Fitting a nanobody to an anti-sigma factor antagonist

A patch of protein surface that mixes greasy and polar side chains poses an awkward chemical problem. A partner has to cover the hydrocarbon closely, yet give any polar group it buries something in exchange for the water it loses. Our site was such a patch, built from helices and loops on an anti-sigma factor antagonist from Bacillota, and our binder was a nanobody. Every structure and outcome we will look at was computed, and none was measured.

Target sequence: MSFQIEKFIEDKKVRIVPVGDLDIVNSKGFKDEVLKLMDENQEILIDGEKLDYMDSTGLGVLISLYKKAKSTNSKLRLTKLKPNIYKLLDITGLNNVFEII

Starting nanobody: QVQLVETGGGLVQAGGSLRLSCAASGNNSNPNIMGWFRQAPGKQRELVAAIVRSDVELYADSVKGRFTISRDNTKGSVYLQMNSLKPEDTAVYYCAAFAINPRNDIKTYWGRGTQVTVSS

Residues are numbered sequentially along each chain, without an antibody numbering scheme. All changes were to the nanobody, and each candidate was built on, and compared with, the best design so far.

Candidate 1 combined R53N and I106V. In CDR2, R53 only grazed the target's S56 and T57, while I106 in CDR3 lay against its L88 and I91. The pair ranked far better and was kept. V106 preserved both hydrophobic contacts, and N53 settled against S56 with a hydrogen bond. A short amide plausibly suited that serine better than a long, flexible arginine, though the two changes were not separated.

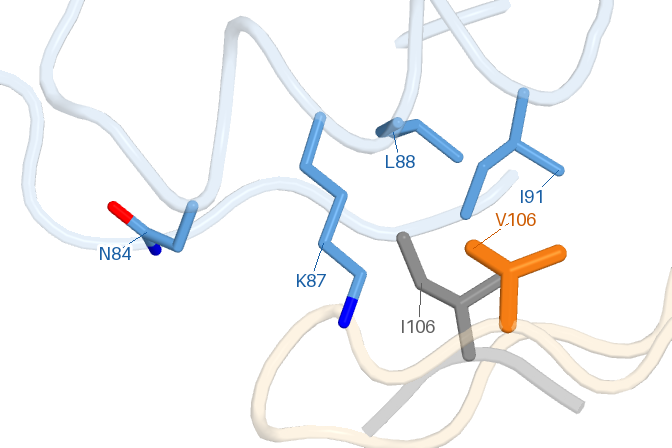
I106V near the target's N84, K87, L88 and I91, with the old side chain gray, the new one orange and target residues blue. Dashes in these pictures mark polar contacts in a single prediction; the text follows the consensus of the predictions, so the two can differ.

Candidate 2 tried A99Q, at a CDR3 position with no lasting hold on the target. This was expected to help, and it was carried forward. The glutamine made no consistent contact either, so the interface offered no explanation.

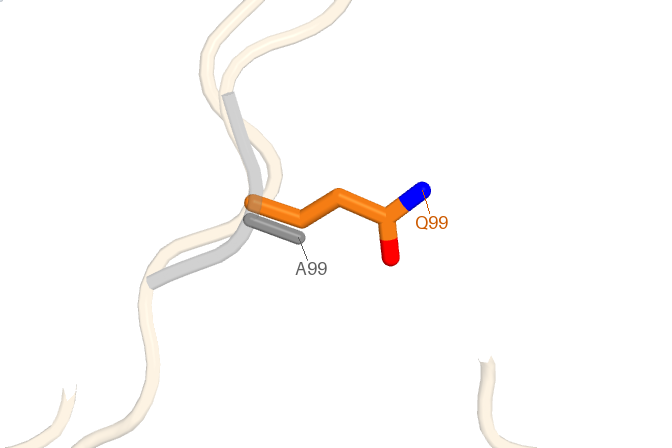
A99Q, with no target residue near enough to draw.

Candidate 3 brought together N53G, F98I and N101R. N53 had hydrogen-bonded to the target's S56, including its backbone; in CDR3, F98 covered the target's I91 and T92, and N101 brushed its Y53. The prediction was very damaging, and we dropped all three. G53 lost the hydrogen bonds, I98 reached only T92, and R101 stayed peripheral. Either loss could have mattered.

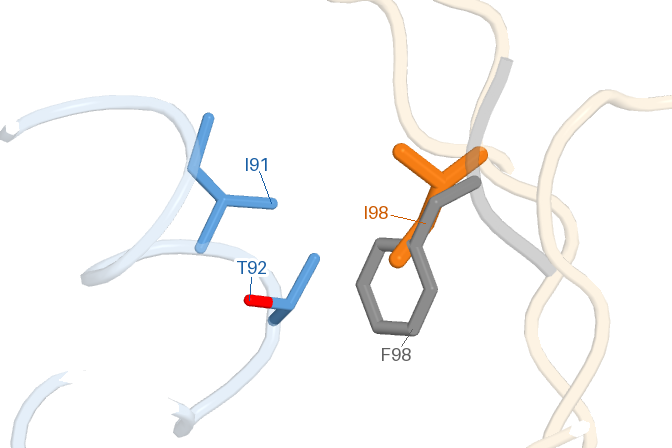
F98I beside the target's I91 and T92.

Candidate 4 was L58Y, in CDR2, where the leucine rested on the target's I63, Y66 and V97. It ranked far worse and was set aside. The complex could not be modelled reliably, so we could only suspect that a rigid phenol ring was too bulky for this spot.

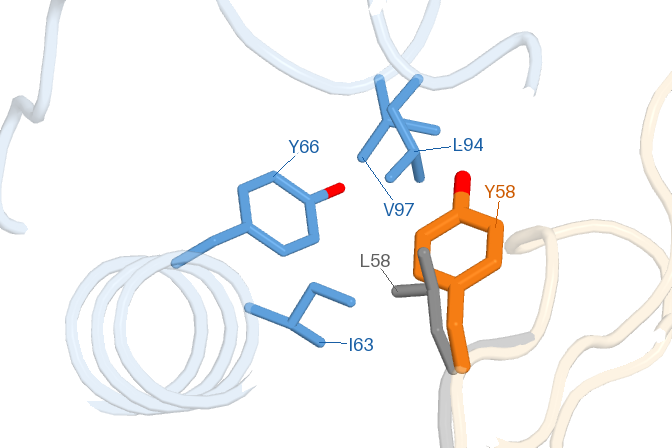
L58Y laid onto the earlier design's pose, among the target's I63, Y66, L94 and V97.

Candidate 5 introduced V52S, replacing a CDR2 valine that leaned on the target's S56. This was predicted to be very harmful, and valine stayed. No trustworthy binding arrangement emerged. Perhaps the smaller, polar serine could not supply the valine's close fit.

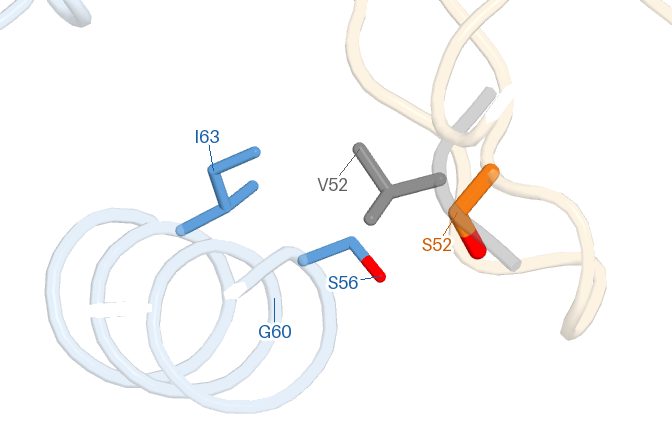
V52S laid onto the earlier design's pose, near the target's S56, G60 and I63.

Candidate 6 paired N53I with T108D. The asparagine was hydrogen-bonded to the target's S56, and T108 in CDR3 skimmed its I91. Together they were expected to hurt, and neither was kept. I53, unable to hydrogen-bond through its side chain, merely brushed S56 and T57, while D108 pressed a charge against the greasy I91. Both were plausible costs.

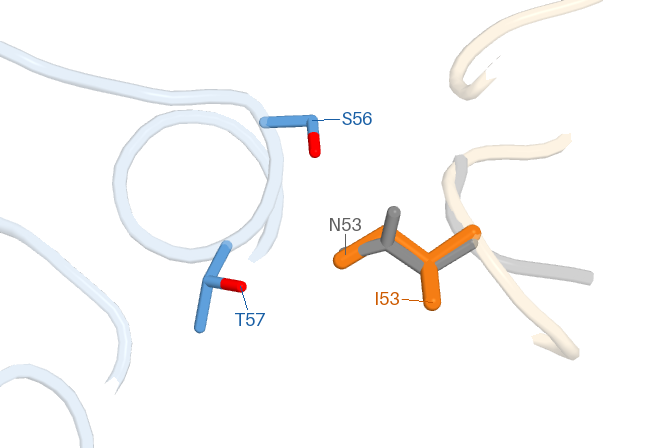
N53I next to the target's S56 and T57.

Candidate 7 made the single change N101L, where the asparagine had only slight contact with the target's Y53. The leucine was predicted to be advantageous and joined the design. It touched Y53 just as lightly, but the nanobody's I33 now met the target's L59. That suggested an indirect effect, possibly a small shift in how the loops sat.

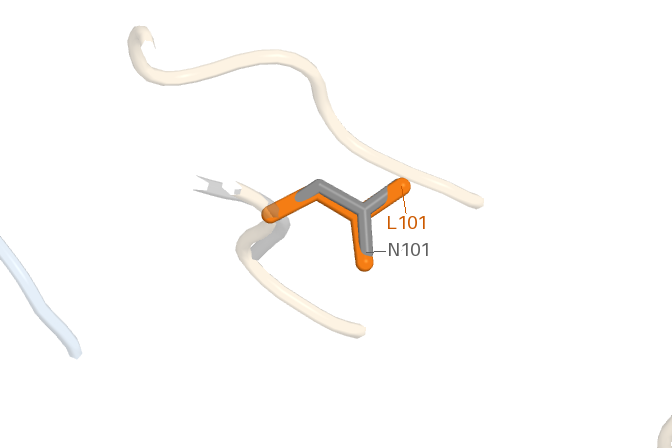
N101L, with no target residue within drawing range.

Candidate 8 tested V52H, at the valine beside the target's S56. It ranked far worse and was discarded. The histidine reached the target's G60 and I63, and the nanobody's N32 gained a hydrogen bond to S56, but neighbouring N53 lost its whole grip on that serine. The ring appeared to make its own contacts at its neighbour's expense.

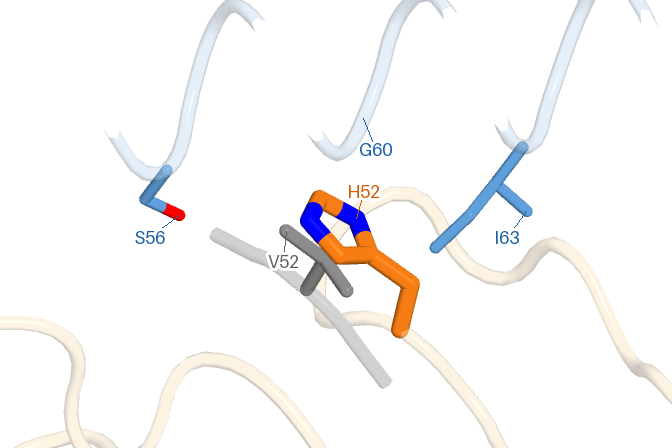
H52 from the change V52H, with the target's S56, G60 and I63.

Candidate 9, V106G, removed the side chain lying across the target's L88 and I91. This was expected to hurt badly, so valine remained. Glycine hardly reached I91 and missed L88, and the nanobody's I33 came away from the target's L59. Uncovering that hydrophobic pair was the likely cost, perhaps along with a floppier CDR3.

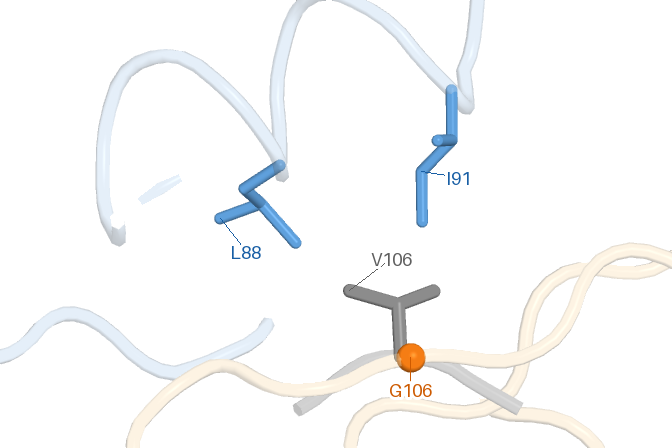
V106G opposite the target's L88 and I91.

Candidate 10 moved to CDR1 with N32D, where the asparagine sat against the target's S56. The change was predicted to be helpful, and we kept it. Aspartate held the same contact and added a hydrogen bond to S56. A carboxylate is a strong acceptor of about the same size as the amide, which probably explained the gain.

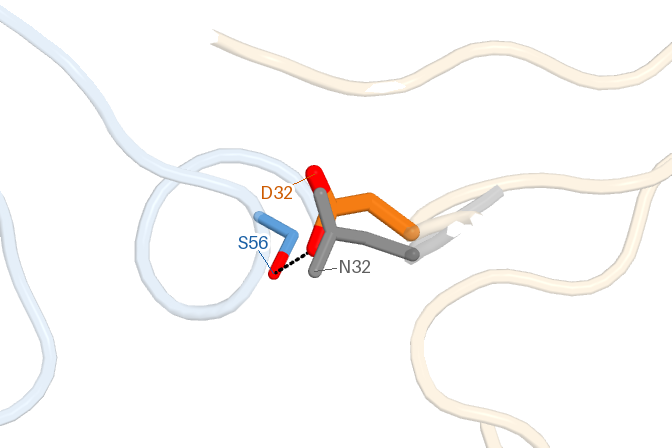
N32D beside the target's S56.

Candidate 11 bundled D32Y, L58V and V106S. On the target, D32 had bonded to S56, L58 had touched I63, Y66 and V97, and V106 had covered L88 and I91. The trio ranked far worse and went no further. Y32 touched S56 without a hydrogen bond, N53 lost its bond to the S56 backbone, V58 traded Y66 for L94, and S106 scarcely met I91. That last loss echoed the glycine result, but blame could not be assigned to one change.

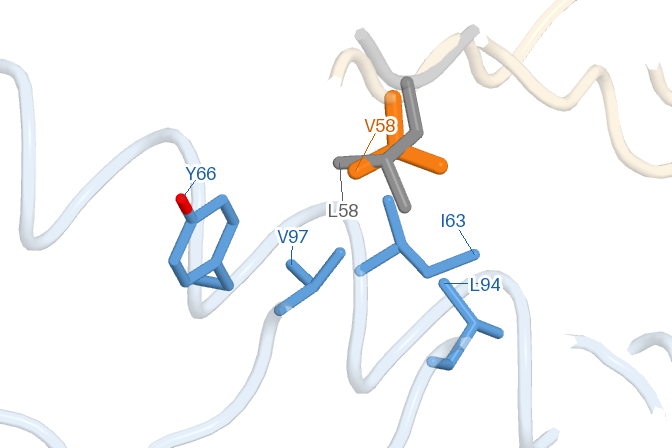
L58V among the target's I63, Y66, L94 and V97.

Candidate 12 was F98L, at the ring spanning the target's I91 and T92. It was predicted to be harmful, and phenylalanine was retained. Like the earlier isoleucine, leucine reached T92 alone. Other contacts slipped too, including the hydrogen bond from N53 to the target's S56 backbone. Being hydrophobic was apparently not enough without the ring's reach.

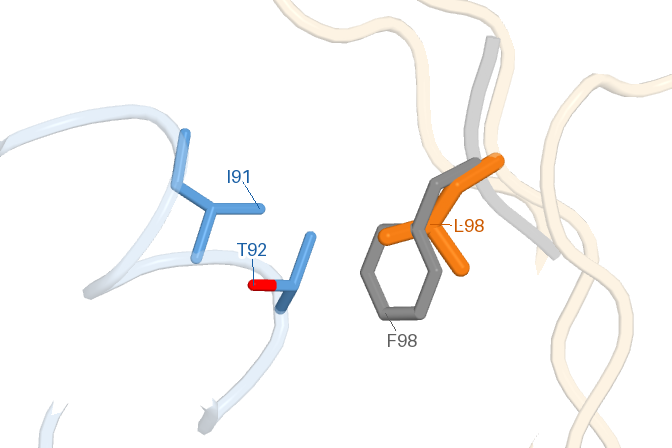
F98L next to the target's I91 and T92.

Candidate 13 combined V52F, R103N and N104F. V52 adjoined the target's S56, and R103 in CDR3 grazed its Y53 and N84. N104 lay against both of those, hydrogen-bonding to N84 and to the target's M54 backbone. The set was predicted to be severely damaging and was rejected. With no dependable model of the complex, the cause stayed open: phenylalanine might have crowded position 52, and it could not replace the amide's bonds at 104.

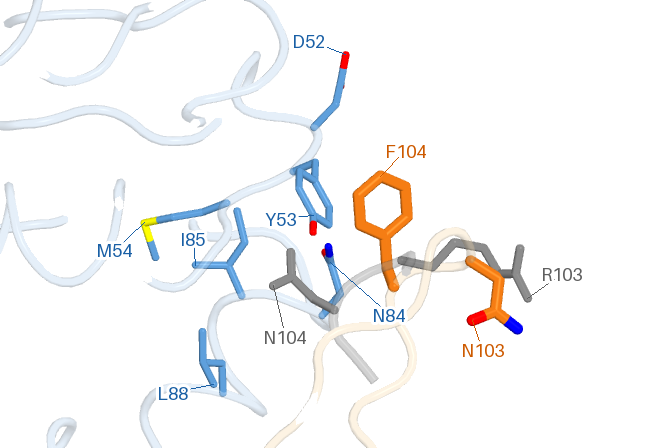
N104F and R103N near the target's D52, Y53, M54, N84, I85 and L88.

Candidate 14 carried V56T, L58A and T108S. In CDR2, V56 rested on the target's G60 and I63, and L58 on its I63, Y66 and V97; T108 skimmed its I91. This combination ranked better, and all three went forward. T56 and S108 kept their predecessors' contacts, while A58 gave up Y66. The nanobody's framework L47 now reached the target's G93 and L94. Smaller side chains may have let the framework settle closer, though no change was tested alone.

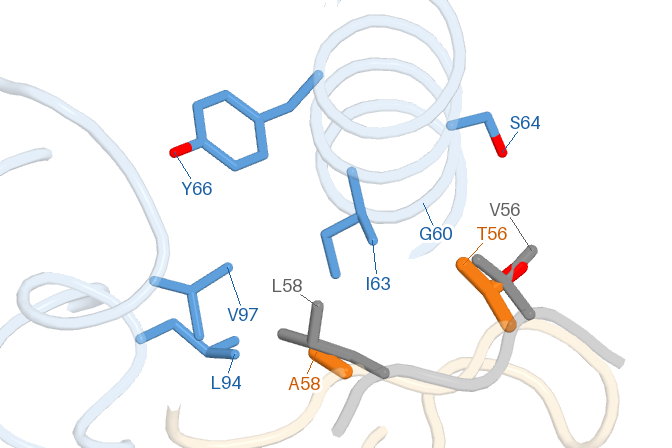
L58A and V56T with the target's G60, I63, S64, Y66, L94 and V97.

Candidate 15 joined N53H to D105S. N53 had its hydrogen bonds to the target's S56, and D105 in CDR3 formed a salt bridge with its K87. The two were expected to hurt and were left behind. Histidine still bonded to S56 but no longer to its backbone, and S105 lost hold of the target. Either missing polar link could have accounted for the decline.

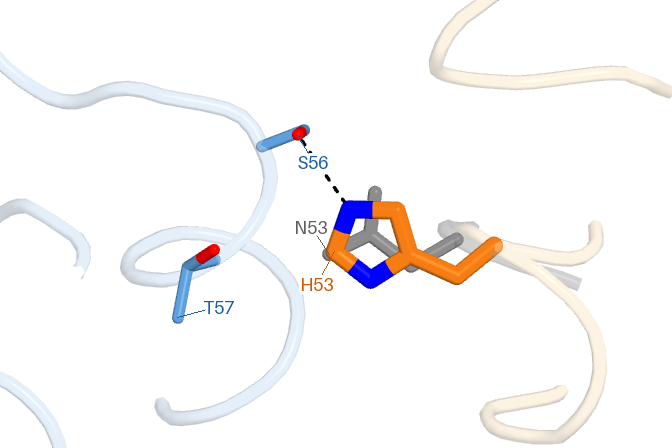
N53H near the target's S56 and T57.

Candidate 16 tried V52Y, where the valine by now touched the target's S56 and I63. It ranked far worse and was not kept. Tyrosine reached the target's L59, I63 and L94, but the nanobody's I33 lost L59, its L47 lost L94, and its A58 lost V97. As with histidine, the ring seemed to displace contacts that other residues had been making.

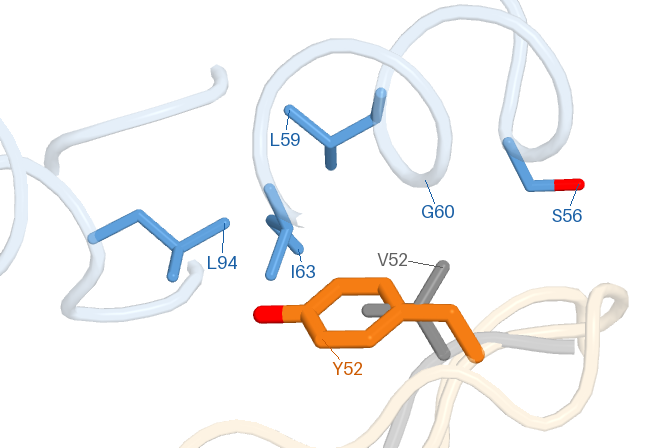
V52Y among the target's S56, L59, G60, I63 and L94.

Candidate 17 paired D55G with T56V in CDR2. The nanobody's D55 had no persistent partner, and its T56 lay on the target's G60 and I63. The pair was predicted to be tolerated, ranking about the same, so the best design so far stood. G55 remained out of contact and V56 touched the same two residues, although V52 and N53 lost some packing. Valine and threonine share a shape, which may have mattered more here than polarity.

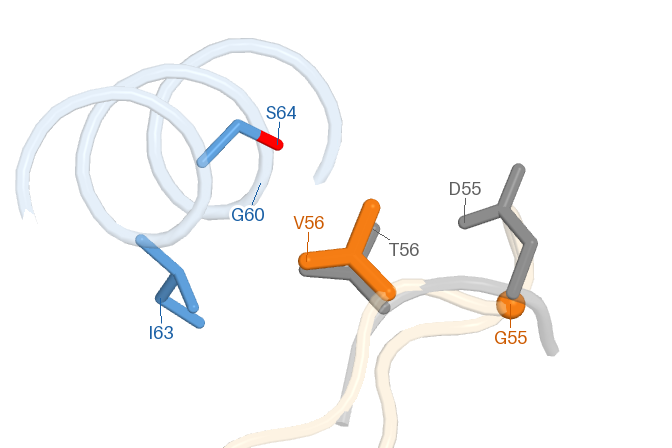
T56V and D55G near the target's G60, I63 and S64.

The best design overall was therefore candidate 14, carrying N32D, R53N, V56T, L58A, A99Q, N101L, I106V and T108S. It ranked far better than the start, with a confidently predicted interface.

Final nanobody: QVQLVETGGGLVQAGGSLRLSCAASGNNSNPDIMGWFRQAPGKQRELVAAIVNSDTEAYADSVKGRFTISRDNTKGSVYLQMNSLKPEDTAVYYCAAFQILPRNDVKSYWGRGTQVTVSS

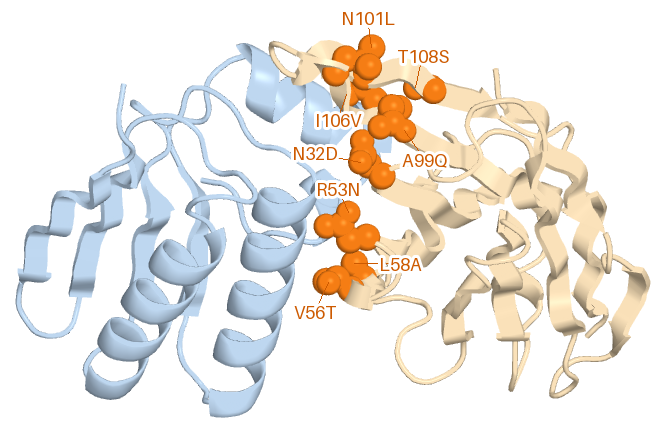
The final complex, with the target pale blue, the nanobody pale orange and side chains that differ from the start as orange spheres.

So what did this target want? Around its S56, the predictions favored short hydrogen-bonding partners: aspartate at nanobody position 32 and asparagine at 53. Over its I91, T92 and L88, they favored hydrophobic cover, with phenylalanine at 98 and valine at 106. Along its I63, they favored compact side chains: valine at 52, threonine or valine at 56, and, as part of a group of changes, alanine at 58. The final model also used N104 to bond with the target's M54 backbone and N84, and D105 to pair with its K87, though neither was changed alone. Glutamine at 99 and leucine at 101 were favored despite making little or no contact. The predictions argued against rings or serine at 52, tyrosine at 58, shrinking 98 to an aliphatic side chain, stripping the hydrocarbon from 106, and changes that cost the hydrogen bonds to the target's S56.